Mutational analysis of an antibody Fv against a bacterial IgGFc-binding protein N-terminal domain-containing protein

The target was a bacterial IgGFc-binding protein N-terminal domain-containing protein, or one domain of it: MDLNSLQMTVRNQTPYIAQYVIKKGDMVIARLPGIAPDAQMLIPTDSTYEVTASAFINGNTYTSAPLAVTGPMGFLAQVVQNPSQGTYEFNVVEIPTSKPNALIFEKTCLSPVVFTISKDGRPVQNVVVNNSFETQELFIDDVYYIYAVINGVTTDVYTTTNPNATITATVEHSDLGPGYFSLVID

The starting Fv, numbered sequentially along each chain, was: VH: QITLKESGPTLVKPTQTLTLTCSFSGFSLDTSLVYIGWIRQPPGKALEWLALIKWNDHTYHTTSLKTRLTISKDTSKNQVVLTMTNMDPVDTATYYCARGTTTSGSNGQLRFIWGQGTTVTVSS VL: ELVLTQPPSVSAAPGQKVTISCSGSSSNIGEGYFSWYQQLPGTAPKLLIYDNNERPSGIPDRFSGSKSGTSATLGITGLQTGDEADYYCGTLDESLSGIVFGGGTELTVL

Computed backbone of the complex, before any changes:
């Protein structure tokens, strides 16, 4: 067993392309391109996450350096003046959170801020903060939420606490009629 | 009806700690767009913002007084408390609490509803 | 570091128009929004204008606000003796993550 290798397996046992979404609480950890019939994909669940902030100010886009997500924490986007140079920096800093199991997002700059959460360097989710004293929250828990879109039909949400779960999309043969799909554990 | 009322001592000696309470009604400090701020006004002088506290206990302070100010809330009592250490005669002022609020889609600029104020004199 | 500068006083006769300026230094790089407060003698400040030009309910339309660049203007038409007060502008200073008021303007109605 590889101690640094946590991953889910998502499988497609339908005759259509299956597009999986995996979330941990409100935090998206995967939005997959389509998985072909009879194919599977391995999804890391022990990835690293970073937050960057961006704002559009006076015709220019400013983007902060990344800040690592180390658990429940807050992110503050701000404009800071360099007094010796008369210049400005746009950055994101960690702030305390009063909410267990949440990421919180705030700003003090005047412009709206888009916070981007990236998984292993790839953007997976945006959070927008419009007002200077506004707080936006994403709930984080130990539960994974999985669904798929198959032939334009969204499955029910499967939930698990197992970061190594195997999930299989299958054609549903229930009273719901043809064209429905379900997710099952292997 | 939204109301705010400041209470605390009217006379404080130099070096003492001032504690002021803002008691409010007609709203709750439990939404992401509401905050309580403190502003003071020395006699015959301009308004000076001191500090604010948000629903989630995050606080902001004027830079020049940051080390002297503490602001906290008790949502069960609808109260916000300002503490200011090491008082000096130059801190003689009327102290106001005010509710700030924003609307969705705006920058939330300074839409204050003010209390009546309480006058604090600092002298020996 | 943002400084809001207002004239110390202005005066005009009843029925006339007056404007009160609020000139901001160039500390903010983002779009700022100004508010205006009236303080009658011996009373707490009262909101007149927010978001540069919006009036809260109960404020007559003879009070108006505008913004140009880093500066804001309060306009008062049809002056009444009851308008005799101090007037303050306010905005956010994004570099200090704080709130700034102007120095205030004493309006006298003669």
């Amino acid at each position: 067993m590889d101690l640094n290798s946590l991953q889910m397996t998502v499988r497609n046992q339908t005759p259509y392309i299956a597009q999986y979404v995996i979330k941990k609480g409100d935090m998206v950890i995967a939005r997959l391109p389509g998985i072909a019939p009879d194919a599977q994909m391995l999804i890391p669940t022990d990835s690293t996450y970073e937050v960057t902030a961006s704002a559009f100010i006076n015709g220019n886009t400013y983007t902060s350096a990344p800040l690592a997500v180390t658990g429940p924490m807050g992110f503050l986007a701000q404009v800071v003046q360099n007094p010796s140079q008369g210049t400005y920096e746009f950055n994101v800093v960690e702030i305390p959170t009063s909410k267990p199991n949440a990421l919180i997002f705030e700003k003090t700059c005047l412009s709206p801020v888009v916070f981007t959460i990236s998984k292993d360097g790839r953007p997976v989710q945006n959070v927008v903060v419009n007002n200077s004293f506004e707080t936006q929250e994403l709930f984080i828990d130990d539960v994974y939420y999985i669904y798929a879109v198959i032939n334009g039909v969204t499955t029910d949400v499967y939930t698990t606490t197992n970061p190594n779960a195997t999930i299989t999309a299958t054609v549903e043969h229930s009273d719901l009629g043809p064209g429905y799909f379900s997710l099952v554990i292997d | 009806q939204i109301t705010l009322k400041e209470s605390g001592p009217t006379l404080v000696k130099p070096t003492q700690t001032l504690t002021l309470t803002c008691s409010f009604s007609g709203f709750s400090l439990d939404t992401s767009l509401v905050y309580i701020g403190w502003i003071r006004q020395p006699p015959g002088k301009a308004l000076e913002w001191l500090a604010l506290i948000k629903w989630n206990d995050h606080t902001y302070h004027t830079t020049s007084l940051k080390t002297r100010l503490t602001i906290s809330k008790d949502t069960s009592k609808n109260q916000v408390v300002l503490t200011m250490t090491n008082m000096d005669p130059v801190d003689t002022a009327t102290y106001y609490c005010a509710r700030g609020t924003t609307t969705s889609g705006s920058n939330g600029q300074l839409r204050f509803i003010w209390g009546q104020g309480t006058t604090v004199t600092v002298s020996s | 570091e943002l400084v809001l500068t207002q004239p110390p006083s202005v005066s005009a006769a009843p029925g006339q128009k007056v404007t009160i300026s609020c000139s901001g230094s160039s500390s903010n790089i983002g779009e700022g929004y100004f508010s205006w407060y009236q303080q009658l003698p011996g009373t707490a400040p009262k909101l007149l204008i927010y978001d540069n030009n919006e009036r809260p309910s109960g404020i007559p339309d003879r009070f108006s606000g505008s913004k140009s660049g880093t500066s804001a203007t309060l306009g008062i038409t049809g002056l009444q003796t009851g308008d005799e007060a101090d007037y303050y502008c306010g905005t956010l200073d994004e570099s200090l993550s704080g709130i700034v008021f102007g120095g205030g303007t004493e309006l006298t109605v003669l």

All structures and binding changes were computed, and none was confirmed by measurement.

1. Light E31I and E94Y replaced Glu31 in CDR-L1, which grazed target Leu110, and Glu94 in CDR-L3, which lay against target Val79, Cys109 and Leu110 and hydrogen-bonded to the Leu110 backbone. With these mutations, the target was predicted to be held more weakly than by the starting design, which remained the current lead. No reliable pose emerged, although losing the hydrogen bond may have contributed.

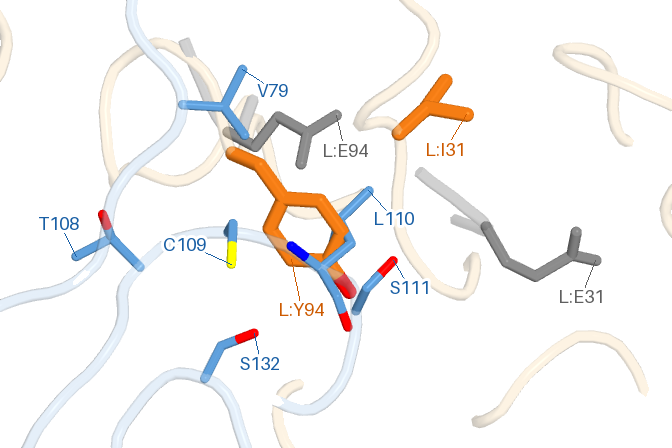
Light E94Y and E31I overlaid on the earlier pose near target Val79, Cys109 and Leu110, with old side chains gray, new ones orange and target residues blue. Dashes in these pictures mark polar contacts in a single prediction; some don't hold up in repeat predictions, and the text doesn't count them.

2. Heavy L33Y and Y60A changed Leu33 in CDR-H1, which had no stable contact, and Tyr60 in CDR-H2, which rested on target Thr108 and Phe133. Predicted affinity fell sharply, and the variant was discarded. It could not be placed confidently; alanine plausibly removed useful aromatic packing, but neither mutation was tested alone.

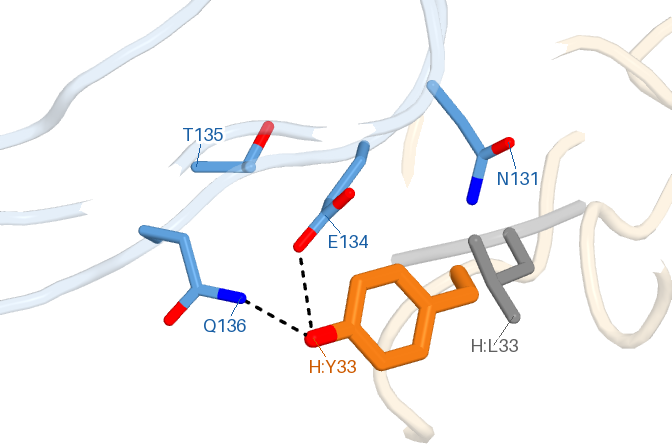
Heavy L33Y beside target Asn131, Glu134 and Thr135.

3. Heavy H58T was paired with light S97G. In CDR-H2, His58 contacted target Ile95 and hydrogen-bonded to target Glu106 and the Pro96 backbone; in CDR-L3, Ser97 hydrogen-bonded to target Thr108. For modelled binding, the pair was beneficial, and it became the current lead. Heavy Thr58 kept the Glu106 bond, light Gly97 scarcely reached Thr108, and heavy Asp57 gained a hydrogen bond to target Ser98. The smaller threonine may have let its loop settle more favorably.

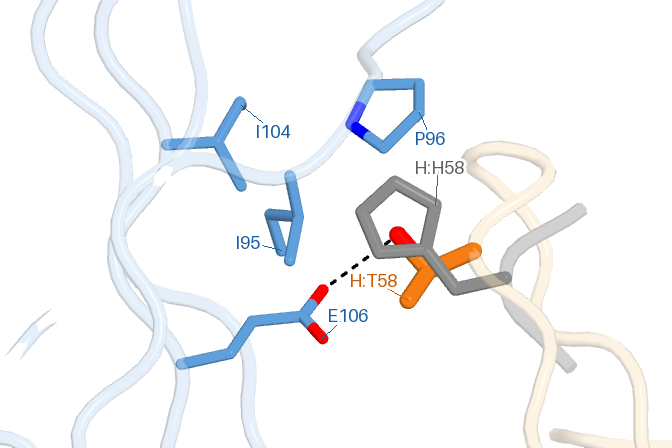
Heavy H58T beside target Ile95, Pro96 and Glu106.

4. Heavy K54R and W55D both altered CDR-H2. Lys54 formed a salt bridge with target Glu106 and hydrogen bonds to Thr135 and the Phe133 backbone, while heavy Trp55 covered target Lys99, Thr135 and Glu137. All told, the variant was predicted to bind far more weakly and was dropped. Without a dependable pose, the cause remained unresolved.

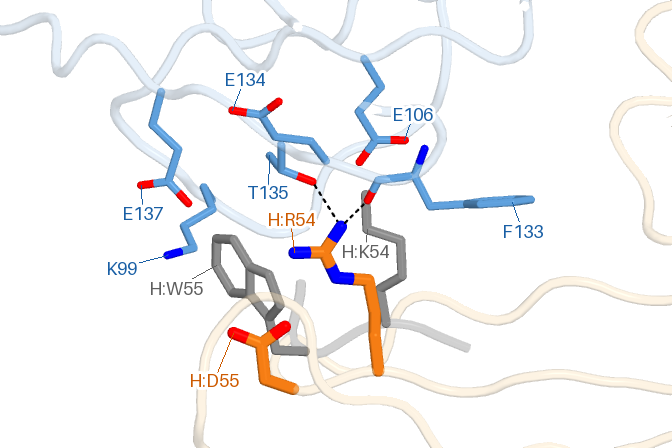
Heavy K54R and W55D near target Lys99, Glu106, Phe133 and Thr135.

5. Heavy D57N and light G97L replaced the aspartate bonded to target Ser98 and the glycine beside target Thr108. Recognition was expected to deteriorate greatly, so the current lead stood. No trustworthy complex was obtained; leucine may have crowded Thr108, or the aspartate's charge may have mattered.

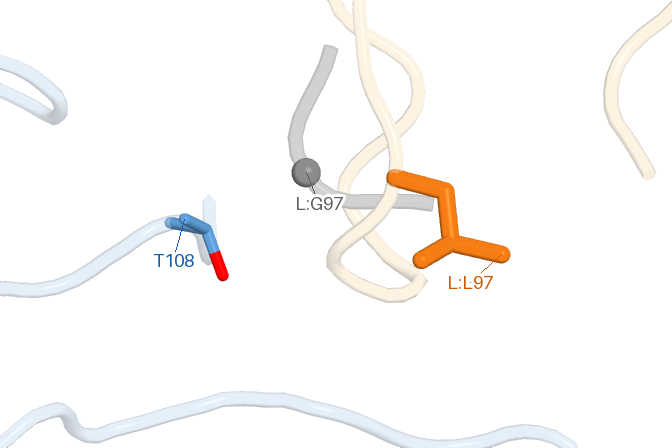
Light G97L beside target Thr108.

6. Heavy W55R and light L92S exchanged the tryptophan over target Lys99, Thr135 and Glu137 and a CDR-L3 leucine against target Leu110 and Phe133. The target was predicted to be held far more weakly, and neither mutation was kept. The pose was uncertain, but a small polar serine would probably serve those hydrophobic neighbors poorly.

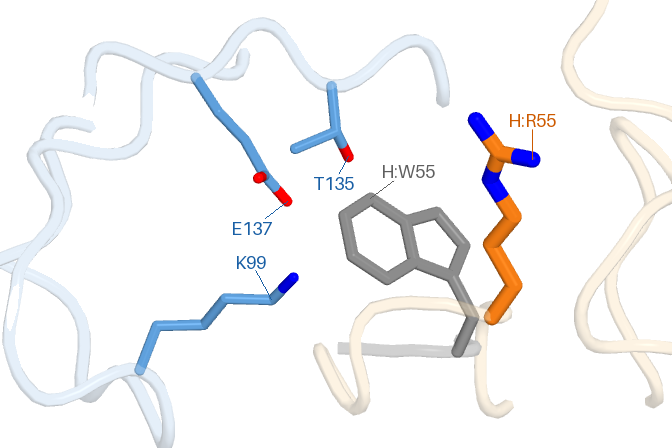
Heavy W55R near target Lys99, Thr135 and Glu137.

7. Light S95T and G97S changed CDR-L3 residues that only brushed target Val79 and Thr108, respectively. Computed affinity rose, and the variant became the current lead. Light Thr95 met target Gln81 and Tyr88, and the restored light Ser97 regained its Thr108 hydrogen bond, although heavy Tyr35 lost contact with target Phe133. Both the added methyl group and the recovered hydroxyl could have helped.

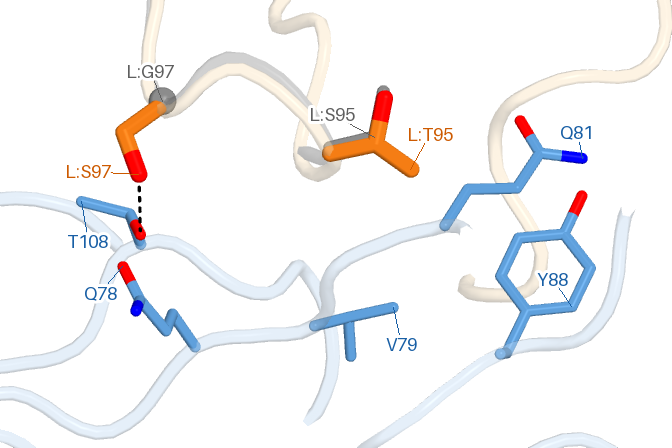
Light S95T and G97S near target Gln81, Tyr88 and Thr108.

8. Heavy N56T and light G30M replaced a CDR-H2 asparagine hydrogen-bonded to target Glu106 and Thr135 and a CDR-L1 glycine skimming target Ile57, Leu110 and Ser111. For predicted binding, the pair was strongly detrimental and was rejected. No pose was secure enough to show why, though methionine may not have fitted the glycine's space.

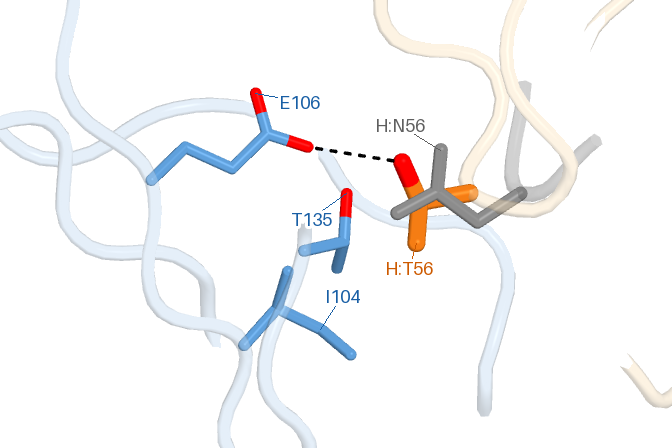
Heavy N56T beside target Ile104, Glu106 and Thr135.

9. Heavy W55E and N56Y replaced the tryptophan, by then resting only on target Thr135, and the asparagine bonded to target Glu106 and Thr135. Overall, the variant was modelled to bind more strongly and became the current lead. Heavy Glu55 made little contact, but heavy Tyr56 spread across target Lys99, Ile104, Thr135 and Glu137, hydrogen-bonding to Glu137 and, through its backbone, Ser98. Heavy Ser32 gained a backbone bond with target Thr135 and heavy Leu33 reached target Asn131, while heavy Lys54 lost its salt bridge. The tyrosine probably took over and extended the tryptophan's role, although its effect was not isolated.

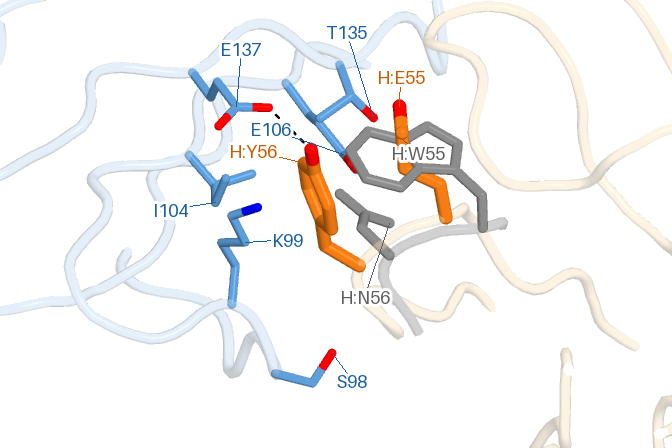
Heavy N56Y and W55E near target Ser98, Lys99, Ile104, Thr135 and Glu137.

10. Heavy K54S and light G30F changed the lysine bonded to target Phe133 and Thr135 and the glycine near target Ile57, Leu110 and Ser111. Recognition was predicted to deteriorate markedly, and the current lead was retained. Heavy Ser54 only grazed target Glu106, light Phe30 found no lasting partner, and light Ser27 lost its bond to target Tyr88. Serine was presumably too short to replace lysine, and new hydrogen bonds elsewhere apparently did not compensate.

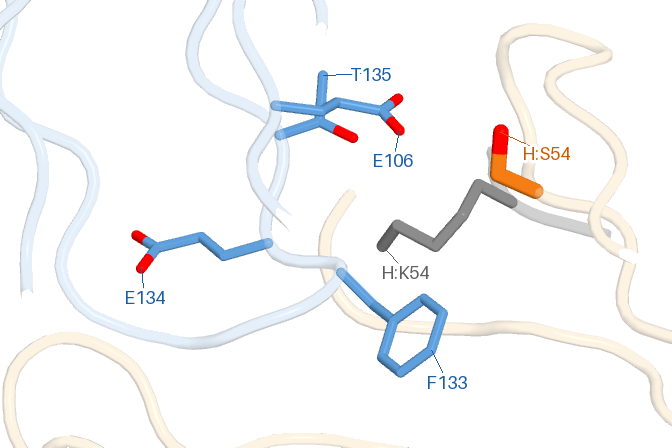
Heavy K54S near target Glu106, Phe133 and Thr135.

11. Heavy D57E and Y60R replaced the aspartate bonded to target Ser98 and the tyrosine that now contacted target Leu76, Thr108 and Phe133 and hydrogen-bonded to Glu106. The target was expected to be held far more weakly, so both were discarded. Heavy Glu57 touched Ser98 without bonding, and heavy Arg60 and Lys54 formed salt bridges with Glu106. Charge pairing seemed a poor substitute for the lost packing and hydrogen bonds.

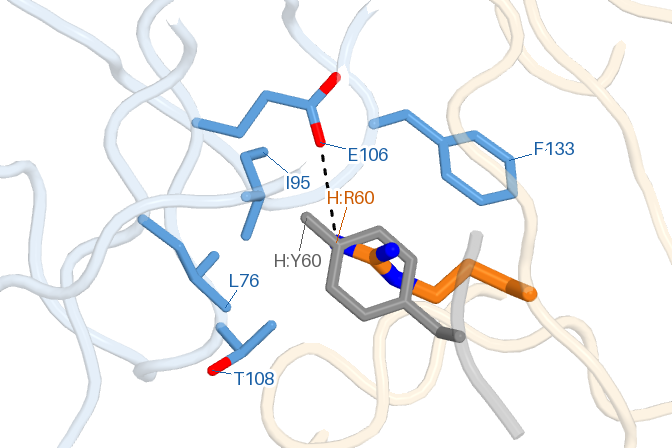
Heavy Y60R near target Leu76, Glu106, Thr108 and Phe133.

12. Heavy K54Y and N107T altered the lysine at target Phe133 and Thr135 and a CDR-H3 asparagine that touched target Pro112 and bonded to the Asn130 backbone. Predicted affinity dropped steeply, leaving the current lead in place. Heavy Tyr54 bonded to target Glu106 and lay against Phe133 but lacked the lysine's hydrogen bonds, while heavy Thr107 made only glancing contacts. Heavy Ser32 and Tyr56 also lost backbone pairing with the target, suggesting displaced loops.

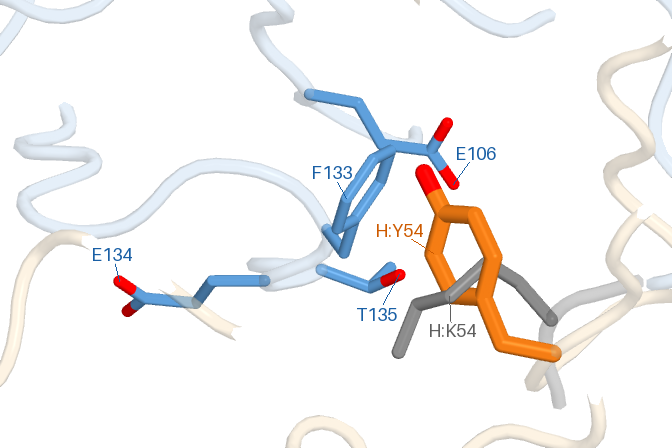
Heavy K54Y near target Glu106, Phe133 and Thr135.

13. Heavy S106D and light E94D changed a CDR-H3 serine just reaching target Asn131 and the glutamate against target Val79, Cys109 and Leu110. For computed binding, the pair was detrimental and was not adopted. Heavy Asp106 had no persistent contact, and light Asp94 lost Val79 and the Leu110 backbone bond. With charge conserved at light position 94, shorter reach was a likely factor.

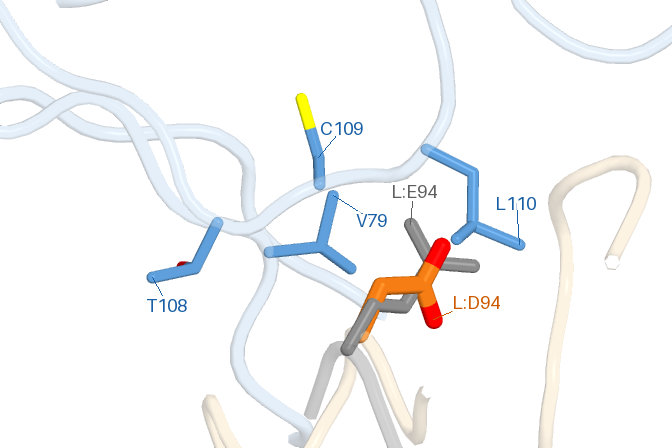
Light E94D beside target Val79, Cys109 and Leu110.

14. Heavy N107P and light L92R replaced the asparagine at target Pro112 and Asn130 and the leucine at target Leu110 and Phe133. On balance, the variant was predicted to bind more weakly and was set aside. Light Arg92 bonded to target Ser132 and the Thr108 backbone and still met Phe133, but no longer Leu110; heavy Pro107 lost the Asn130 bond. The new polar contacts apparently did not offset these losses.

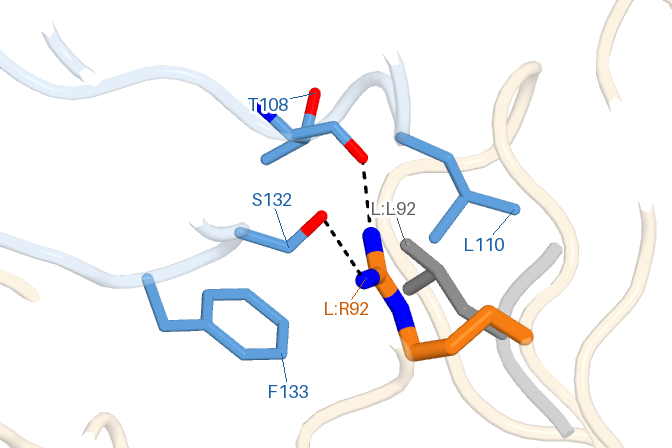
Light L92R near target Thr108, Leu110, Ser132 and Phe133.

15. Light S27A and L92I changed a CDR-L1 serine, whose backbone bonded to target Tyr88, and the leucine against target Leu110 and Phe133. Recognition was expected to continue essentially unaltered, and the current lead stayed. Both new residues preserved those contacts, probably because the backbone bond needed no serine hydroxyl and isoleucine offered similar hydrophobic bulk.

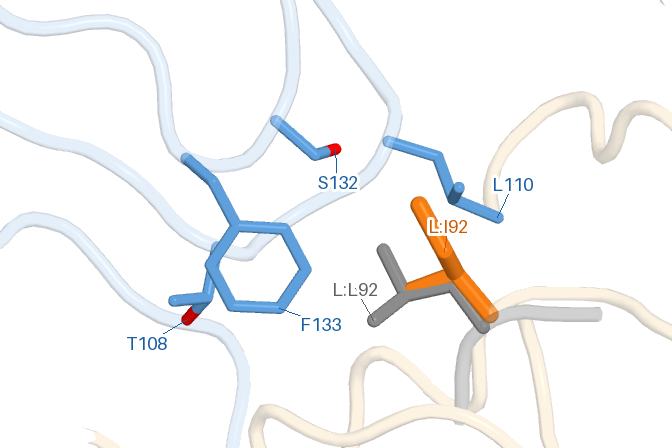
Light L92I beside target Leu110 and Phe133.

16. Heavy Y35F in CDR-H1 and heavy L110I in CDR-H3 replaced residues resting on target Phe133. The target was predicted to be held about equally tightly, and the mutations were not carried forward. Both replacements still met Phe133, suggesting that nonpolar surface mattered more than the hydroxyl or exact branching.

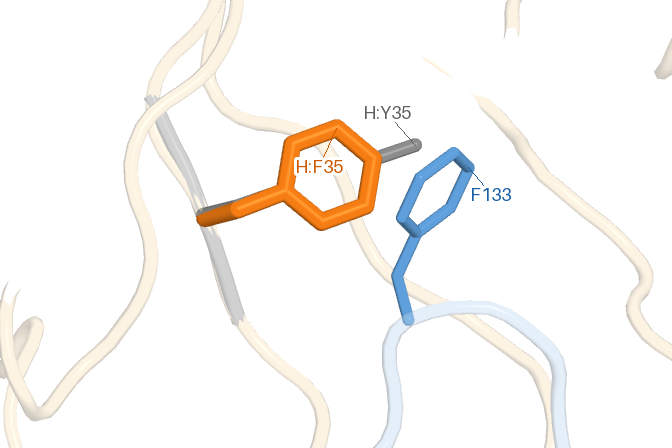
Heavy Y35F beside target Phe133.

The best design was variant 9, which carried heavy W55E, N56Y and H58T and light S95T, and was predicted to bind far better than the starting Fv: VH: QITLKESGPTLVKPTQTLTLTCSFSGFSLDTSLVYIGWIRQPPGKALEWLALIKEYDTTYHTTSLKTRLTISKDTSKNQVVLTMTNMDPVDTATYYCARGTTTSGSNGQLRFIWGQGTTVTVSS VL: ELVLTQPPSVSAAPGQKVTISCSGSSSNIGEGYFSWYQQLPGTAPKLLIYDNNERPSGIPDRFSGSKSGTSATLGITGLQTGDEADYYCGTLDETLSGIVFGGGTELTVL

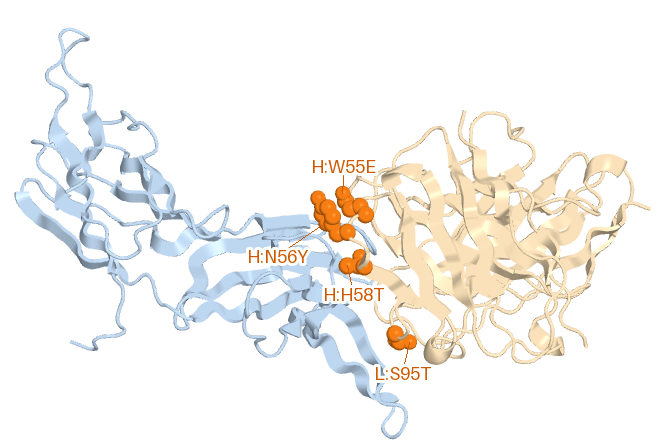
The final complex, with the target pale blue, the binder pale orange and side chains differing from the start as orange spheres.

The predictions favored hydrophobic cover for target Phe133 and Leu110, supplied by aromatic rings at heavy positions 35 and 60 and aliphatic side chains at heavy 52 and 110 and light 92. In heavy CDR-H2, they favored Lys54 for its hydrogen bonds, Tyr56 for broad packing, and Asp57 and Thr58 as short polar partners for target Ser98 and Glu106. In the light chain, they favored the reach of Glu94 and the small hydroxyl-bearing Thr95 and Ser97. Because mutations were always paired, these assignments remained inferences. The changes to avoid appeared to be replacing heavy Lys54 or Tyr60, adding bulk at light 30 or 97, making light 92 polar, and trading packing for salt bridges to target Glu106.